Tuning a minibinder against a fungal Arf GTPase activating protein

The target is a fungal Arf GTPase activating protein: MSNKELTKQEITDVFKKLKAARRENKACFDCGAKNPTWSSVTFGVYLCLDCSAVHRNMGVHITFESNRSVVLDSWTVDQLRIMKVSGNANAAEWFRAHGTGNYKDAKAKYTSSAGVKYRVRIKRLCVGVS

The starting minibinder is: MSLEELDERFDRLADRIRRYVKNSELREFVEYVFDRMRRTARRYGPEERRNLLRGYIAILEDILRSVRRRGDRGPRDLFQ

Computed backbone of the complex, before any changes:
């Protein structure tokens, strides 16, 4: 029901606000590369192209975040809510609090108990944001 | 799947995407993405490269789905 697609300008404005509010969203969550243009909606984090490929290989849901490509910006309200309630800083705090904050192996980190629980947590938070 | 089969699938997906992206600015963007993927994959050994190419192929399939949905509108709104 909240899966209405947004216009390109609406999507661009949302990501501009999210990245302006939290500088952590301006770097890849996994490797620190600047100006990530991809994301994992499953964990609500911003990723560079190479790290997003790693996530796709693990079977987790990813989608494109690009404020420069009309063709690649297909976002629903629900997906943007996940990015709003999560983001790189909140995800980093969660993984750190659960003993996995400095994992270098992405598969180990995201398939861990902490990773599984985080996916459930951010989905529950999105329902509360209606 | 062998590296050769993965490379061939990558190339076929890239070609299909090109058929839907006629606008020069968007074309430059997708070509940058294809080049970035190929250059990154070449930096790794066979096992890591296979894993990376599978992920890239999944991303290209997502891109293809997006451009097919939008490509029928034509490039007139986005320049030649």

All structures and binding effects here are computed, not measured, so they may be mistaken.

Is the design with N51E and I59T predicted to bind more strongly than the starting one? No, far more weakly. On the binder's third helix, N51 only grazes the target's N57, while I59 nestles among target residues W38, S52, A53, R56 and I62. The variant has no reliable pose, but a small, polar threonine in that largely greasy patch is the likelier culprit.

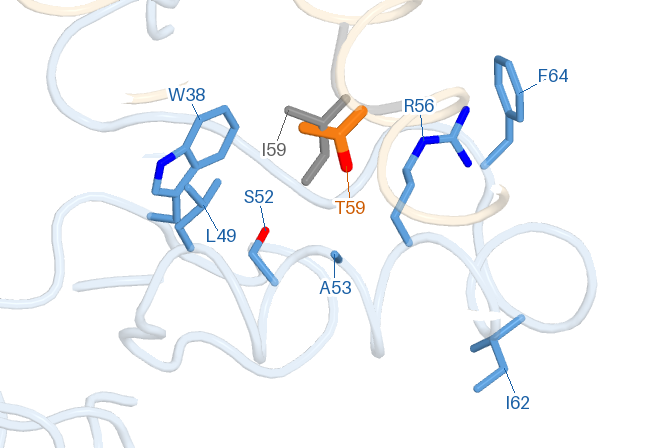
I59T near the target's W38, A53 and I62, with the old side chain gray, the new one orange and target residues blue. In every panel, a dashed line is a polar contact in that particular model; a bond that most other predictions lack is treated as absent in the text.

Is it true that Y56L with I59L binds more poorly in the model than the current lead, our starting design? Yes, much more poorly. Y56, also on the third helix, hydrogen-bonds to the target's D50 and rests against its A53. Leucine cannot make that bond, and at 59 it branches differently from isoleucine. With no dependable pose, either could be responsible.

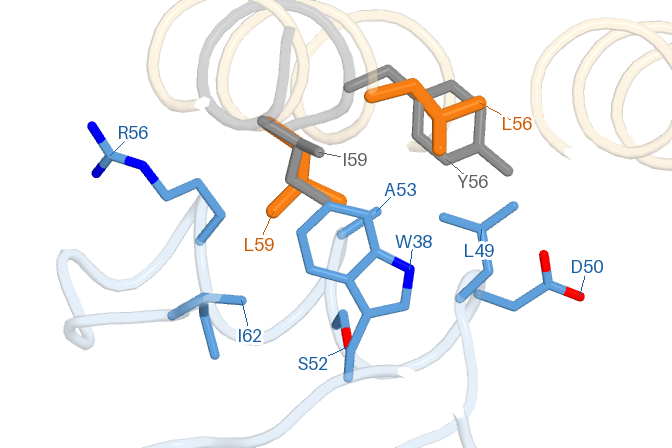
Y56L and I59L beside the target's W38, D50, A53 and R56.

Does I63M retain, exceed or fall short of the lead's predicted binding? It falls short. I63 sits against the target's W38, F64 and L72. Methionine is hydrophobic too, but longer and more flexible, so it may fit less snugly, though its placement is uncertain.

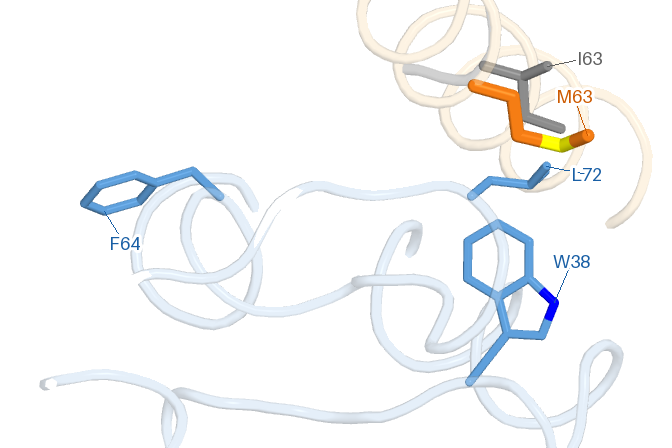
I63M with the target's W38, F64 and L72.

True or false: T40Y with I63V raises predicted affinity? False, it drops sharply. T40, on the second helix, touches the target's D50. Tyrosine could crowd that spot, while valine at 63 offers the hydrophobic patch one carbon fewer. No trustworthy pose emerges to separate these effects.

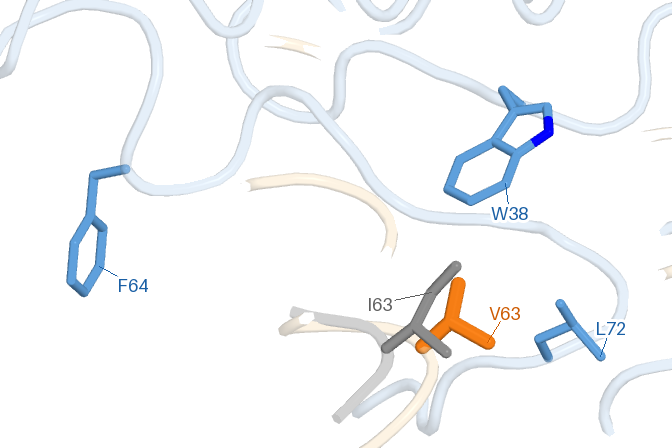
I63V next to the target's W38, F64 and L72.

Is the I59V and D62N design a stronger binder in the model? No, it is far weaker, and its pose is unsettled. The binder's D62 forms a salt bridge with the target's R56. Asparagine gives up the charge behind that bridge, and valine trims the central side chain at 59. Both may contribute.

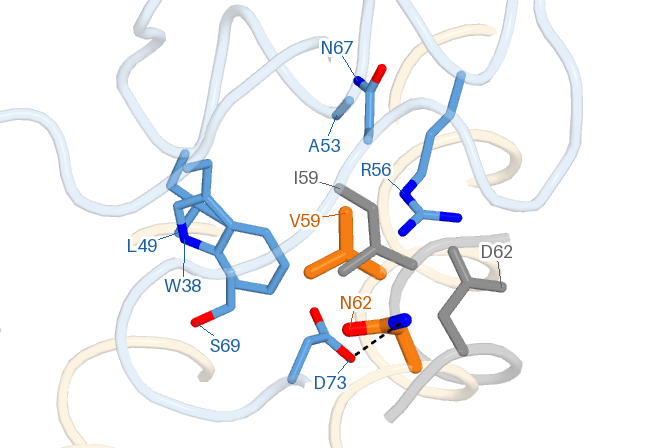
I59V and D62N among the target's W38, A53, R56 and D73.

Should we expect D62S with S66T to bind worse than the lead? Yes, by a wide margin. Serine at 62 is too short and uncharged to reproduce the salt bridge, and threonine adds a methyl where the binder's S66 just brushes the target's V71. The model cannot place this variant convincingly, so the blame stays unassigned.

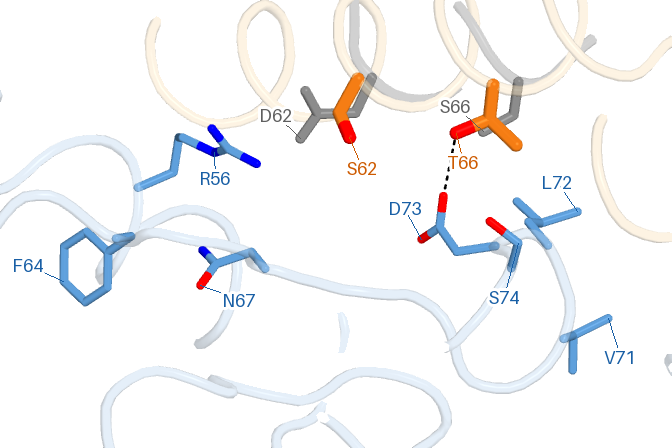
D62S and S66T near the target's R56, V71 and L72.

Where does T40H with V67L leave predicted binding? Below the lead's. The binder's T40 leans on the target's D50, and its V67 on the target's V71. Both replacements are larger and might overfill these contacts, but there is no firm pose to check.

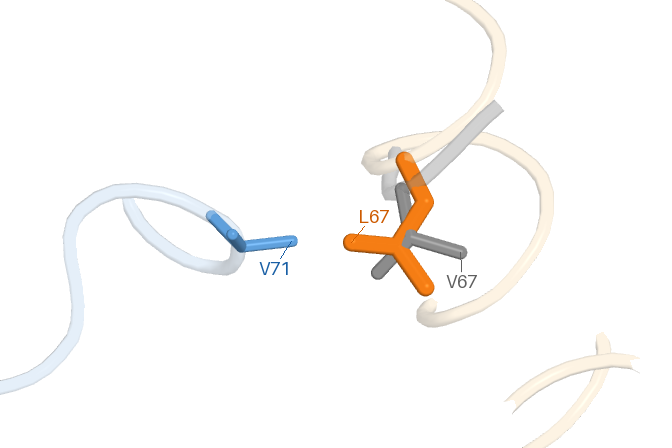
V67L laid onto the earlier pose, beside the target's V71.

Would F29W with Y56N boost computed affinity? No, it falls steeply. F29, on the second helix, lies against the target's L72. Tryptophan needs more room there, while asparagine at 56 lacks tyrosine's ring and reach toward the target's D50. Again, the binding geometry is unresolved.

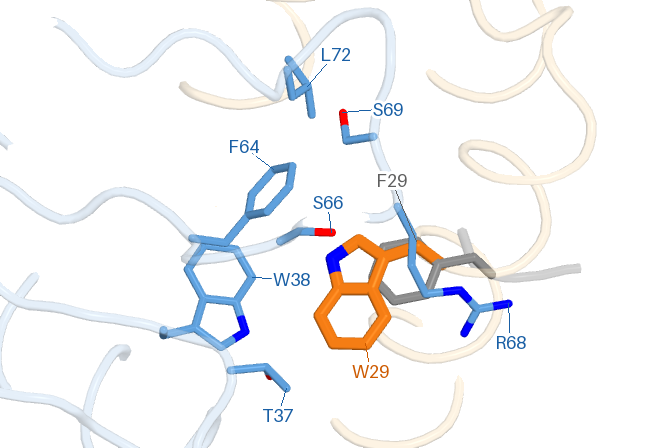
F29W with the target's W38, F64, S69 and L72.

Is D62I alone predicted to be stronger than the lead? No, weaker. Although the pose is doubtful, this isolates position 62 and suggests that a hydrophobic side chain is a poor substitute for an acid facing the target's R56.

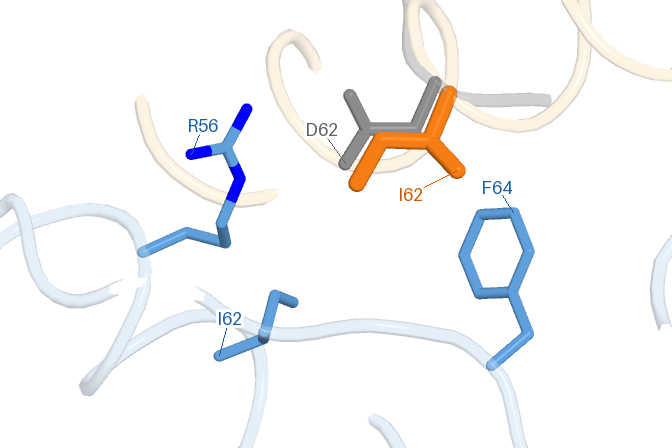
D62I overlaid on the earlier pose, with the target's R56, I62 and F64.

Is it fair to expect poorer binding from I63R? Yes, it is predicted to be far poorer, with no credible pose. Arginine would bring a charge into the patch formed by the target's W38, F64 and L72, which probably explains why it fares worse than methionine.

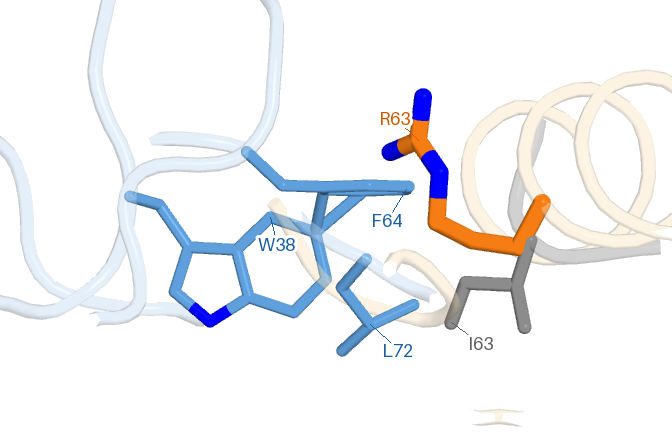
I63R set onto the earlier pose, facing the target's W38, F64 and L72.

Does D62R match, beat or trail the lead in predicted binding? It trails. Reversing the charge removes the acidic partner of the target's R56 and could repel it instead, although the model settles on no clear arrangement.

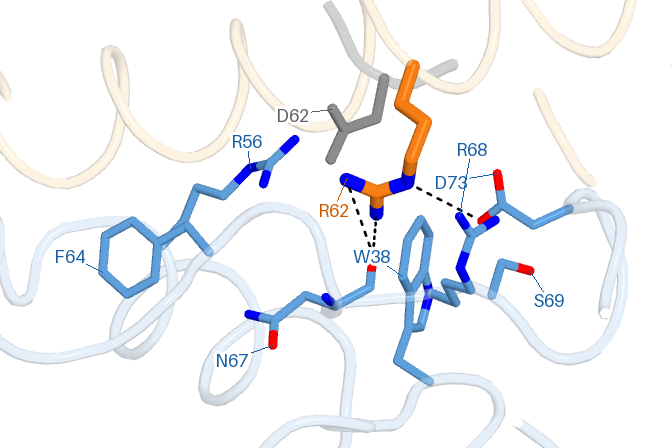
D62R near the target's R56, N67 and D73.

True or false: Y56F improves modelled affinity? False, it goes down, and the pose is unreliable. Phenylalanine keeps the ring but lacks the hydroxyl that bonds to the target's D50. In this design, that bond appears to matter.

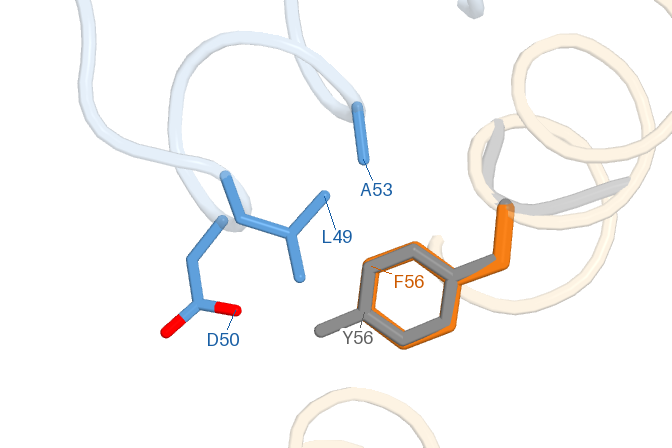
Y56F superimposed on the earlier pose, by the target's L49, D50 and A53.

Is T40S a stronger binder in the model? Yes, far stronger, and it becomes the current lead. Where threonine merely touched the target's D50, serine hydrogen-bonds to it. The pose shifts, and D50 also gains a hydrogen bond from the binder's loop residue Y44 and packing from its L52. Both serine and threonine carry a hydroxyl, so shedding the methyl probably lets the binder settle around the acid. That would also fit the poor showing of the designs with bulkier tyrosine or histidine here.

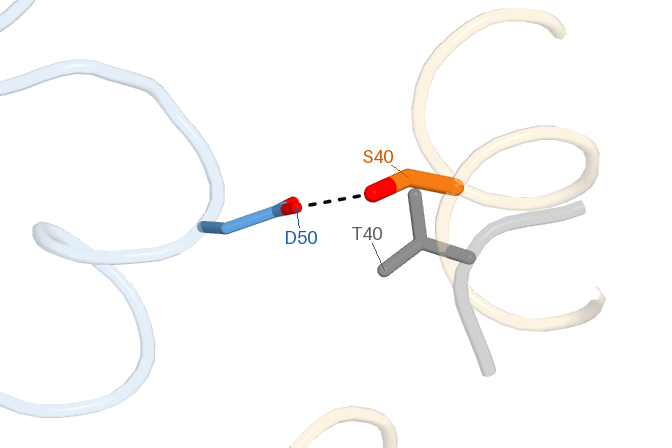
T40S beside the target's D50.

Does adding F29Q and L52M weaken predicted binding? No, it strengthens it, and both mutations join T40S in the current lead. In the previous lead, F29 packs against the target's F64, S69 and L72, whereas glutamine only skims these and R68. Methionine at 52, on the third helix, keeps leucine's contact with the target's D50. As the pose shifts, the binder's Y44 packs against D50, and its S66 and R70 hydrogen-bond to the backbone of the target's V71 and V70, respectively. The gain may come from this reseating, but neither mutation can be credited alone.

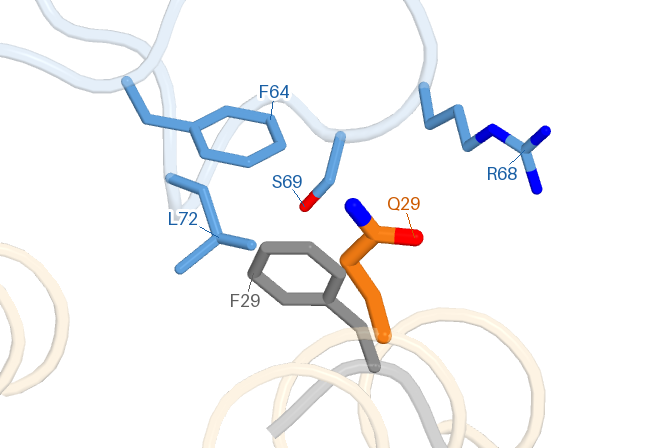
F29Q with the target's F64, R68, S69 and L72.

Does L3A with I59T keep, exceed or fall short of this lead's computed binding? It falls far short. Position 3, on the first helix, makes no lasting target contact either way. Threonine at 59 still touches the target's W38 and I62 but loses S52, A53 and R56, and the binder's Q29 gains a contact with the target's S69. Lost packing at 59 is the likeliest cause, though L3A could affect the binder's own fold.

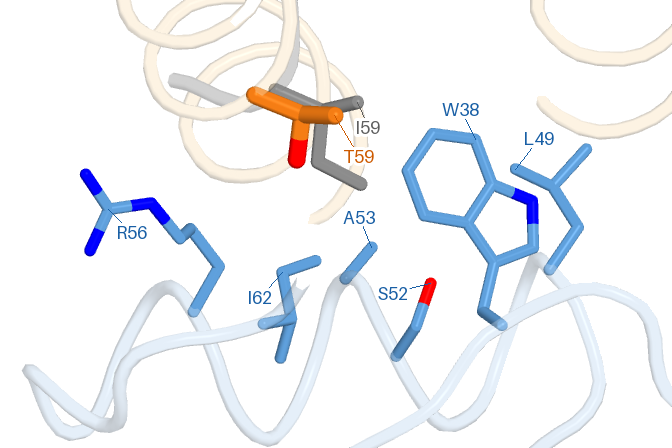
I59T among the target's W38, S52, A53, R56 and I62.

Would D62K with R70F lift predicted affinity? No, it plunges. Lysine abandons the target's R56 for a salt bridge with D73 and a hydrogen bond to the backbone of N67. Phenylalanine loses arginine's hold on the target's V70 and V71. The pose moves, and the binder's L78 meets the target's L72, but its L26 leaves V71 and its Y44 leaves D50. The new contacts apparently cannot repay these losses.

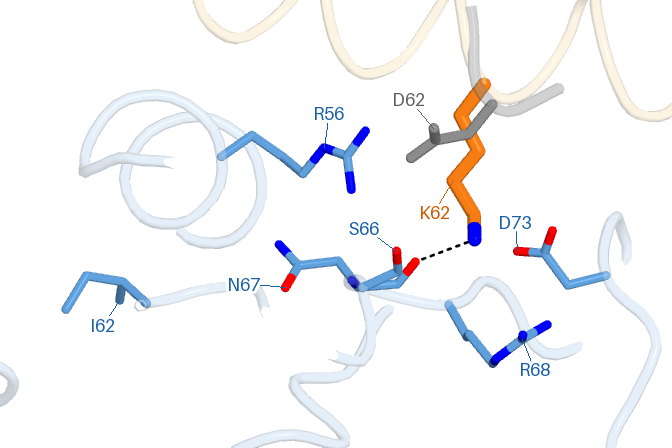
D62K near the target's R56, N67 and D73.

Is Y56F, made on the current lead, predicted to bind more strongly? No, about the same, and it is not kept. The ring still lies against the target's L49 and A53, but its hydrogen bond to D50 is gone. Binder Y44 also stops packing on D50, and binder I59 on the target's I62. The same mutation hurt earlier, so perhaps the bonds from S40 and Y44 now make this hydroxyl dispensable.

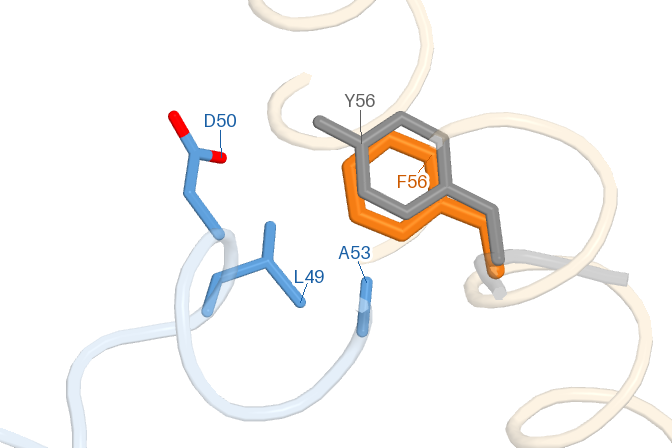
Y56F with the target's L49, D50 and A53.

The best design overall carries F29Q, T40S and L52M. It has a confidently modelled interface and is predicted to bind far better than the start: MSLEELDERFDRLADRIRRYVKNSELREQVEYVFDRMRRSARRYGPEERRNMLRGYIAILEDILRSVRRRGDRGPRDLFQ

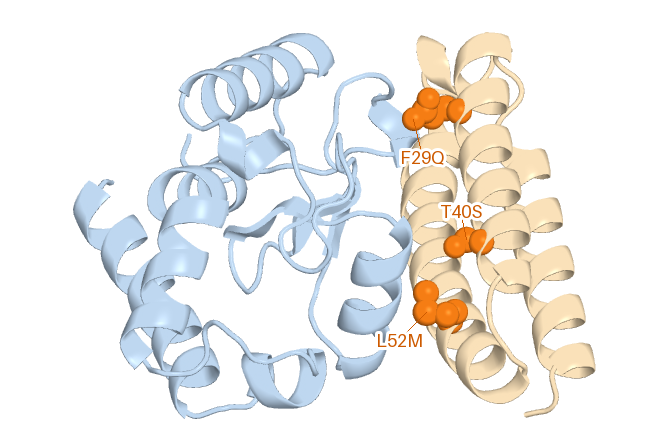
The final complex, with the target pale blue, the binder pale orange and the side chains that differ from the start as orange spheres.

What does this target want? The predictions favor hydrogen-bond donors around its D50, above all a small serine at binder position 40, supported by Y44 and with M52 alongside. Position 56 suits an aromatic ring over the target's L49 and A53, and its hydroxyl seems optional once the other donors are present.

They also favor isoleucine at binder position 59, against the target's W38, A53 and I62, though every replacement there came with a second mutation. Isoleucine is preferred at 63 too, where it ends up against the target's L72, and aspartate at 62, opposite the target's R56. The binder's S66, V67 and R70 hold the target's V70 and V71 through backbone hydrogen bonds and packing. Position 29 need not be aromatic, at least alongside M52.

On these predictions, the things to avoid are bulk at 40, a smaller or polar side chain at 59, losing the acid at 62 and putting a positive charge at 63.